# Interface edits in a nanobody against an Oceanospirillales protein

The target is the putative Se/S carrier protein-like domain-containing protein from Oceanospirillales.

Target sequence: MKRAFILLNNMRSAIKAEAWCREQSIACEVIPVPRQLSSECGMCLEIDSERADHVQKQLLAAGFSLTLAYL

Starting nanobody, numbered sequentially along the chain: EVQLVESGGGLVQPGGSLRLSCAASGFTSGPVLMAWFRQAPGKEREGVSGIDTSDGSTYYADSVKGRFTISSDNAKNTVYLQMNSLRPEDTAVYYCARYDLVRVSGITIVADEYWGKGTLVTVSS

All structures and outcomes described here are computed predictions, and no binding has been measured.

(1) The edit Leu33Asp, in the binder's CDR1, is computed to be strongly unfavorable. In the starting design, Leu33 rests against Lys57 and Leu60 of a target helix, whereas the variant has no reliable placement on the target. Although aspartate could in principle pair with the lysine, losing a hydrophobic contact and putting a charge beside Leu60 probably costs more.

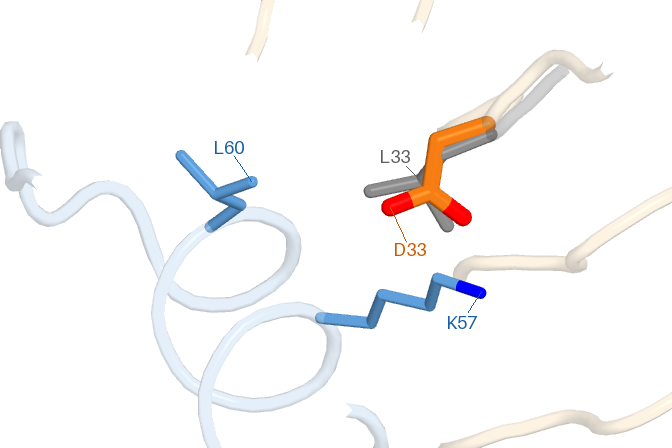
Leu33Asp laid onto the earlier pose, with the old side chain in gray, the new one in orange and target Lys57 and Leu60 in blue. Throughout, dashed lines are the polar contacts of just the one model drawn; the description keeps to bonds found in a majority of the models.

(2) With Asp52Trp in CDR2 and Arg103Tyr in CDR3, the modelled interface deteriorates sharply. Binder Asp52 originally forms a salt bridge with target Lys57, and Arg103 lies against target Tyr70. The variant has no dependable pose. Exchanging the lysine's charge partner for a bulky ring is a plausible cause, but the two edits are not separated.

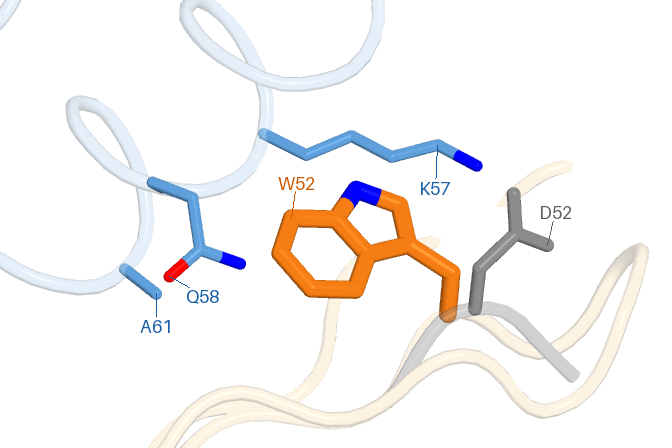
Asp52Trp with target Lys57, Gln58 and Ala61.

(3) Arg103Ser alone improves the modelled interface and gives the best design so far. Serine gives up the arginine's contact with target Tyr70 and finds no lasting partner. Elsewhere, binder Ile109 meets target Thr67, binder Asp62 no longer sits near the like-charged target Glu23, and binder Tyr59 loses its hydrogen bond to target His54. The benefit may therefore be indirect, since the serine's own contacts do not explain it.

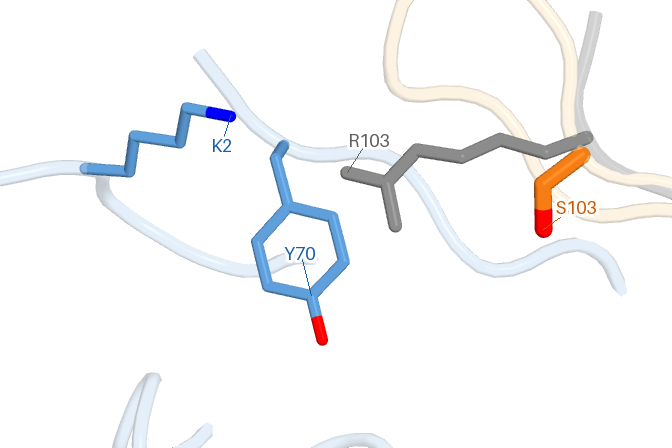
Arg103Ser with target Lys2 and Tyr70.

(4) The combination of Gly50Asp, Ile107Tyr and Thr108Val is computed to be highly unfavorable. Beforehand, binder Gly50 grazes target Ala61, Ile107 lightly touches the target strand from Thr67 to Ala69, and Thr108 pairs its backbone with target Leu68. The variant cannot be placed with confidence. A charge at position 50 or a large ring at 107 may fit poorly, though no single edit can be blamed.

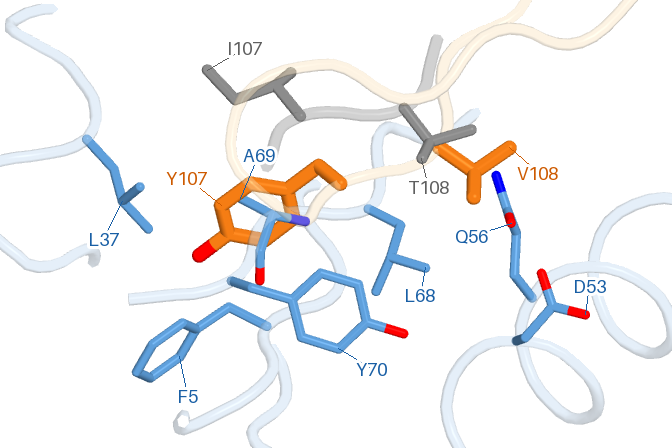
Thr108Val and Ile107Tyr laid onto the earlier pose, with target residues including Gln56, Leu68, Ala69 and Tyr70.

(5) When Ile107Leu accompanies Thr108Val, the modelled interface improves greatly, and both edits join Ser103 in the best design so far. Leu107 packs against target Thr67 and Ala69, which isoleucine only brushes. Val108 keeps the backbone pairing and packing with target Leu68, and adds packing and a backbone hydrogen bond to target Gln56. Binder Asp62 also hydrogen-bonds to target Gln24. Leucine's different branching and valine's methyl in place of a hydroxyl probably seat CDR3 more snugly, though the credit belongs to the pair. Since valine is accommodated here, variant 4 more likely suffers from its other edits.

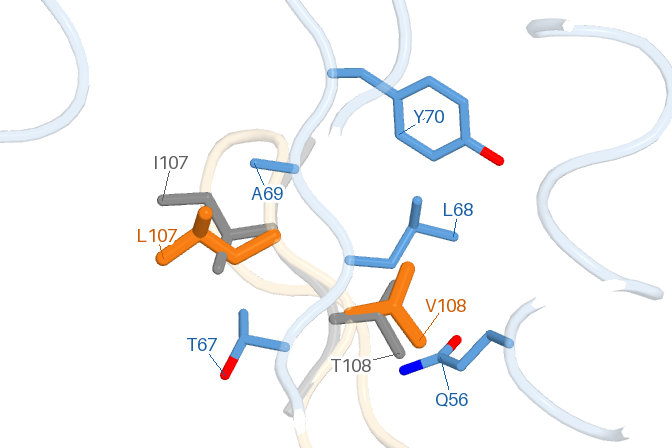
Thr108Val and Ile107Leu with target Gln56 and Thr67 to Tyr70.

(6) Together, Tyr99Phe, Gly106Ser and Val108Phe are computed to be unfavorable. Ser106 keeps the backbone pairing with target Tyr70 and adds packing and a further hydrogen bond there. Phe108 retains its backbone hydrogen bonds and its contact with target Leu68, but packs against Tyr70 instead of Gln56. Phe99 hardly reaches target Leu60, which the tyrosine lies against, and binder Asp62 again approaches target Glu23. Looser packing on the helix and charge repulsion may outweigh the additions at Tyr70.

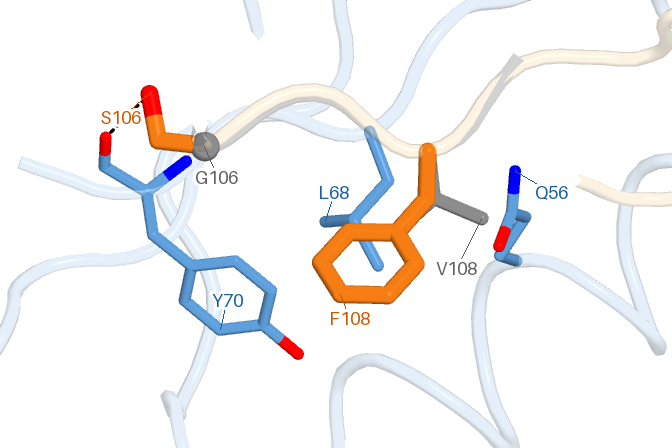
Val108Phe and Gly106Ser with target Gln56, Leu68 and Tyr70.

(7) The single CDR2 edit Tyr59Arg makes the modelled interface deteriorate severely. The tyrosine ring lies across target His54, Lys57 and Gln58, and with arginine no reliable pose emerges. The edit removes a flat packing surface and brings a positive charge toward Lys57, either of which could account for the result.

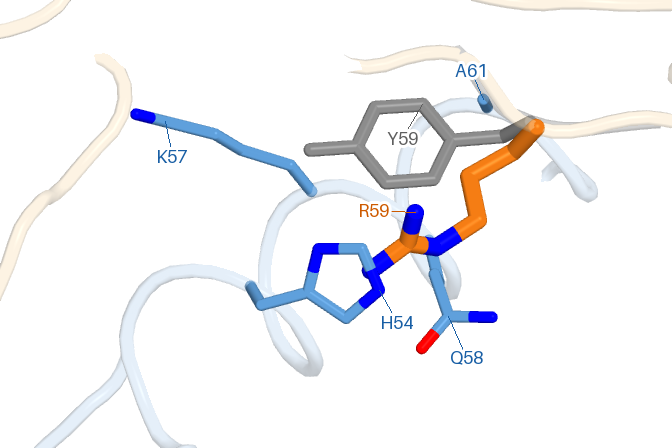
Tyr59Arg laid onto the earlier pose, with target His54, Lys57, Gln58 and Ala61.

(8) A variant carrying Gly50Ala, Tyr59Glu and Tyr99Lys is computed to be strongly unfavorable. It has no well-defined placement. Flexible, charged side chains replace both the ring covering target His54, Lys57 and Gln58 and the ring against target Leu60, while a methyl group is added near target Ala61. Taken with variant 7, this suggests that position 59 needs packing more than charge of either sign, although the accompanying edits may contribute.

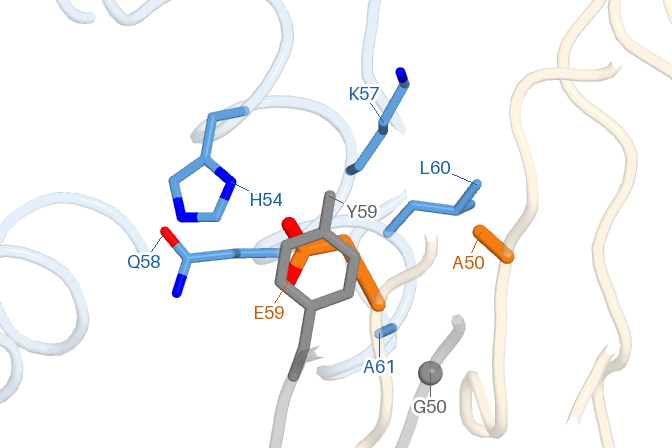
Tyr59Glu and Gly50Ala with target His54, Lys57, Gln58, Leu60 and Ala61.

(9) With Gly50Phe, Tyr99Phe and Leu107Phe, the modelled interface deteriorates markedly. No trustworthy pose remains from which to read new contacts. Binder Gly50 already skims target Ala61 without a side chain, and Leu107 already fits against target Thr67 and Ala69, so a phenyl ring at either site may crowd the target.

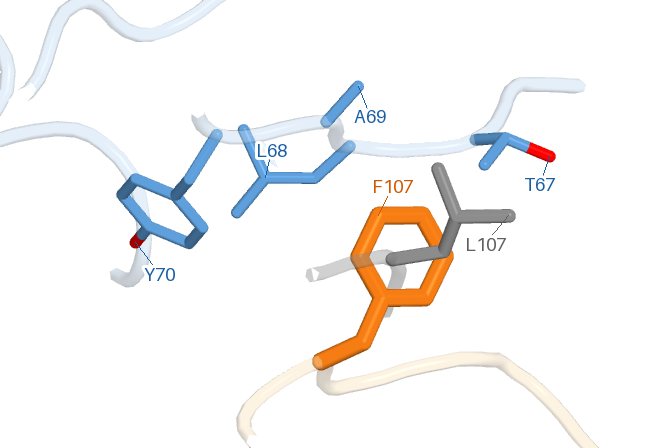
Leu107Phe laid onto the earlier pose, with target Thr67 to Tyr70.

(10) Leu101Val, in CDR3, is computed to be very unfavorable. Leucine packs against target Lys57 and Leu60, whereas valine makes only glancing contact with Gln56 and Leu60. The binder shifts, and its Tyr59 loses contact with target His54. Both side chains are hydrophobic, so the likely difficulty is the shorter reach or different branching of valine.

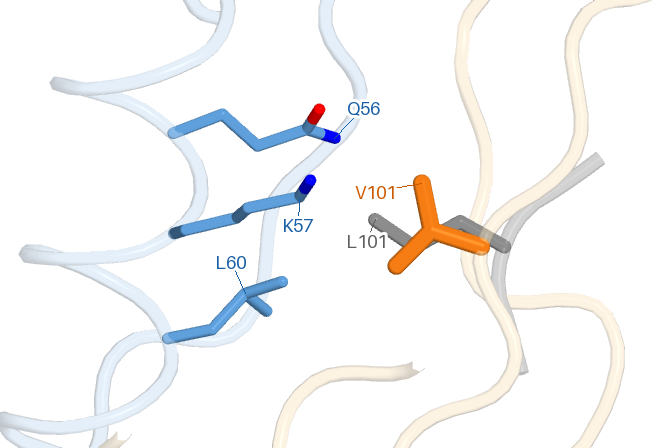
Leu101Val with target Gln56, Lys57 and Leu60.

(11) Tyr59Phe, Gly106Arg and Leu107Val leave the modelled interface about level with the best design so far, and they are not carried forward. Phe59 covers target His54, Lys57 and Gln58 as tyrosine does, suggesting that the ring matters more than the hydroxyl. Arg106 keeps the backbone pairing with target Tyr70 and lies against Leu37, Tyr70 and Leu71. Val107 holds target Thr67 but loses Ala69, and binder Asp62 loses its hydrogen bond to target Gln24. These gains and losses may cancel.

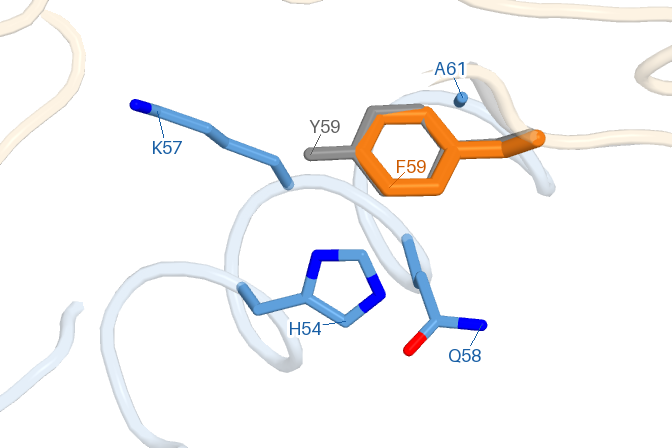
Tyr59Phe with target His54, Lys57, Gln58 and Ala61.

(12) The CDR2 edits Gly50Glu, Asp52Ser and Tyr59Asp are computed to be highly unfavorable as a set. The variant finds no convincing position on the target. The edits remove the charge partner of target Lys57, strip the ring from target His54, Lys57 and Gln58, and introduce a carboxylate near target Ala61. Any of these could be responsible, and the new acidic groups apparently cannot stand in for what is lost.

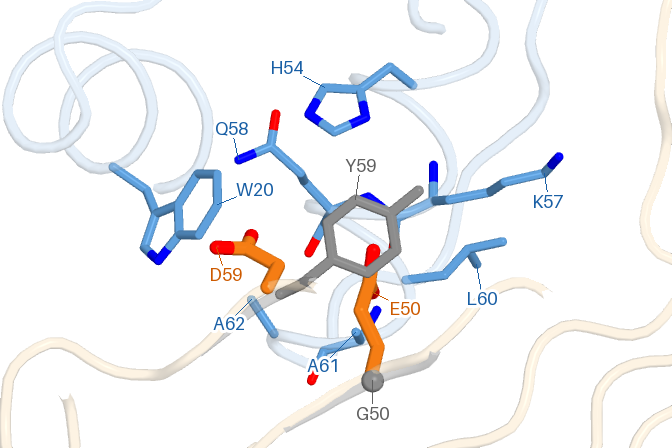
Tyr59Asp and Gly50Glu laid onto the earlier pose, with target residues including His54, Lys57, Gln58 and Ala61.

(13) Combining Tyr59Met, Leu101Asn and Val108Ser causes the modelled interface to deteriorate greatly. Met59 retains only target Gln58, Asn101 trades packing on target Lys57 and Leu60 for a hydrogen bond to Gln56, and Ser108 merely brushes the target strand, without the backbone pairing to Leu68. The pose shifts, so that binder Leu107 replaces Gly106 as the backbone partner of target Tyr70. New contacts from binder Val32 and Leu33 to the helix do not appear to compensate for the lost packing and altered strand pairing.

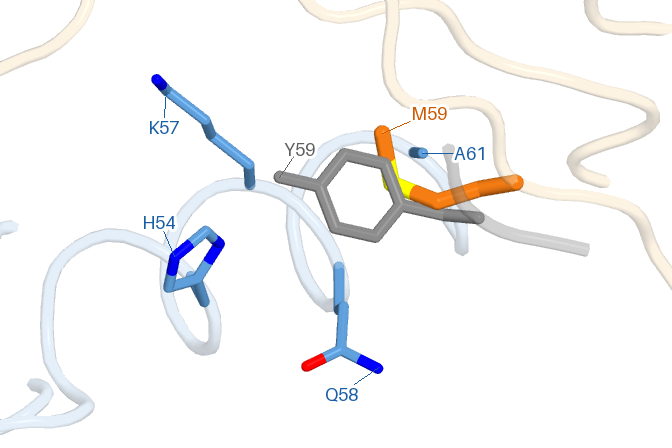
Tyr59Met with target His54, Lys57, Gln58 and Ala61.

(14) Asp52Thr, Tyr59Phe and Leu101Phe are jointly computed to be strongly unfavorable. Thr52 still touches target Lys57 but cannot form the salt bridge. In a shifted pose, Phe59 exchanges target His54 for Ala61, and Phe101 adds target Gln56 to Lys57 and Leu60, while binder Val108 loses its packing on Gln56. The hydrogen bond from binder Asp62 to target Gln24 also disappears. Because variant 11 tolerates Phe59, the lost charge pair and the extra bulk at 101 are the likelier causes.

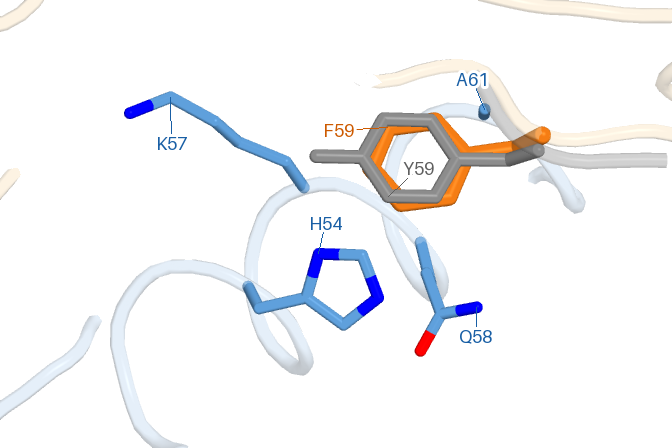
Tyr59Phe shown with His54, Lys57, Gln58 and Ala61 of the target.

(15) On its own, Tyr99Phe is computed to be roughly neutral, and it is not adopted. Contact with target Leu60 becomes marginal, and binder Ala35 no longer rests on target Ala61. The hydroxyl thus seems dispensable, which points to the other edits as the main liabilities in variants 6 and 9.

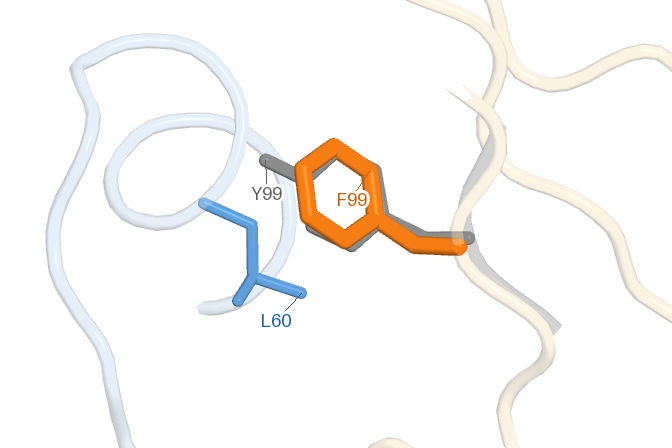
Tyr99Phe with target Leu60.

(16) With Ile109Lys, the modelled interface neither improves nor deteriorates appreciably, so the best design so far stands. Lysine lies against target Thr67 as isoleucine does, presumably through the hydrocarbon part of its side chain. Binder Leu101 loses its packing on target Leu60 at no evident net cost.

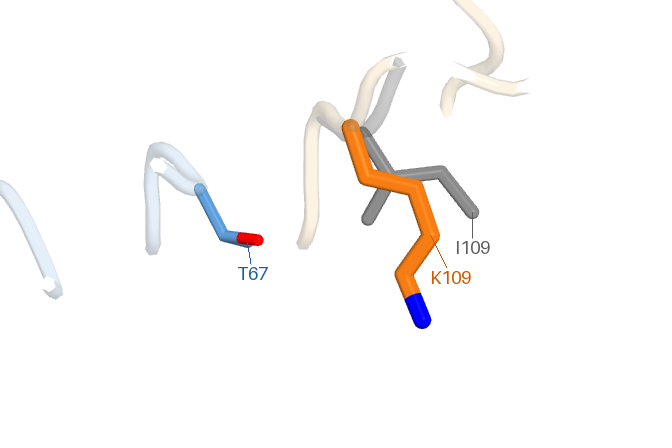
Ile109Lys with target Thr67.

(17) The combination of Pro31Glu, Ser103Arg and Ile109Lys is computed to be favorable, and all three edits are kept. Neither Pro31 nor Ser103 has a stable target contact, but Glu31 forms a salt bridge with target Lys57 and Arg103 forms one with target Asp53. Each also lies near the like-charged member of that target pair. Lys109 only grazes target Thr67, binder Asp52 is no longer close to target Asp53, and binder Ala35 and Leu101 lose their packing on target Ala61 and Leu60, respectively. The salt bridges probably outweigh these costs in packing and repulsion, although neither is tested alone. Arg103 now has a different partner than in the starting design, which may reconcile this result with variant 3.

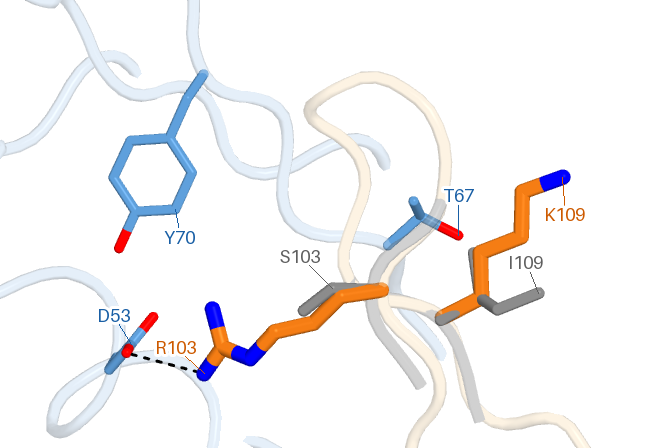
Ser103Arg and Ile109Lys with target Asp53, Thr67 and Tyr70.

Variant 17 is the best design overall, with a confidently modelled interface that is greatly improved over the start. Its net edits are Pro31Glu, Ile107Leu, Thr108Val and Ile109Lys.

Final sequence: EVQLVESGGGLVQPGGSLRLSCAASGFTSGEVLMAWFRQAPGKEREGVSGIDTSDGSTYYADSVKGRFTISSDNAKNTVYLQMNSLRPEDTAVYYCARYDLVRVSGLVKVADEYWGKGTLVTVSS

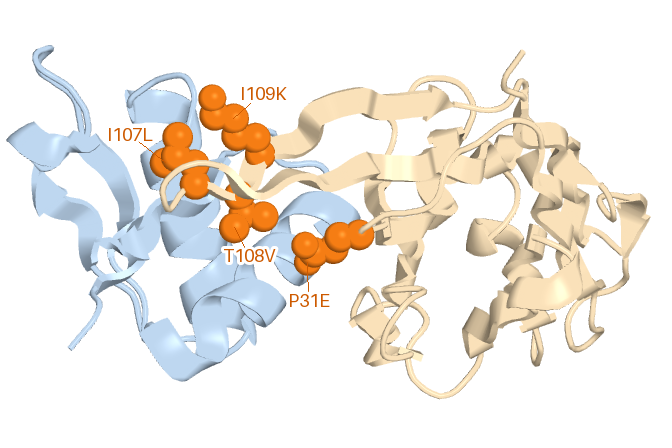
The whole final complex, with the target in pale blue, the binder in pale orange and side chains that differ from the start as orange spheres.

The predictions favor a binder that covers the target helix around Lys57 and Leu60 while pairing CDR3 with the target strand from Thr67 to Tyr70. Along the strand, binder positions 106 and 108 supply backbone hydrogen bonds, and the aliphatic pair Leu107 and Val108 gives the best modelled fit. On the helix, the favored binder residues are a hydrophobic Leu33, an aromatic ring at 59 and leucine rather than valine at 101, supported by Val110 against target Leu60 and framework Phe37 against target Ala61 and Gly63. Complementary charges complete this patch, with binder Glu31 and Asp52 facing target Lys57 and binder Arg103 facing target Asp53.

The predictions tolerate phenylalanine at binder position 99 and lysine at 109, but argue directly against aspartate at 33, arginine at 59 and valine at 101. With less certainty, because the evidence comes from combined edits, they also disfavor adding a side chain at Gly50, removing the acid at 52, placing other nonaromatic residues at 59 and putting aromatic rings at 107 or 108.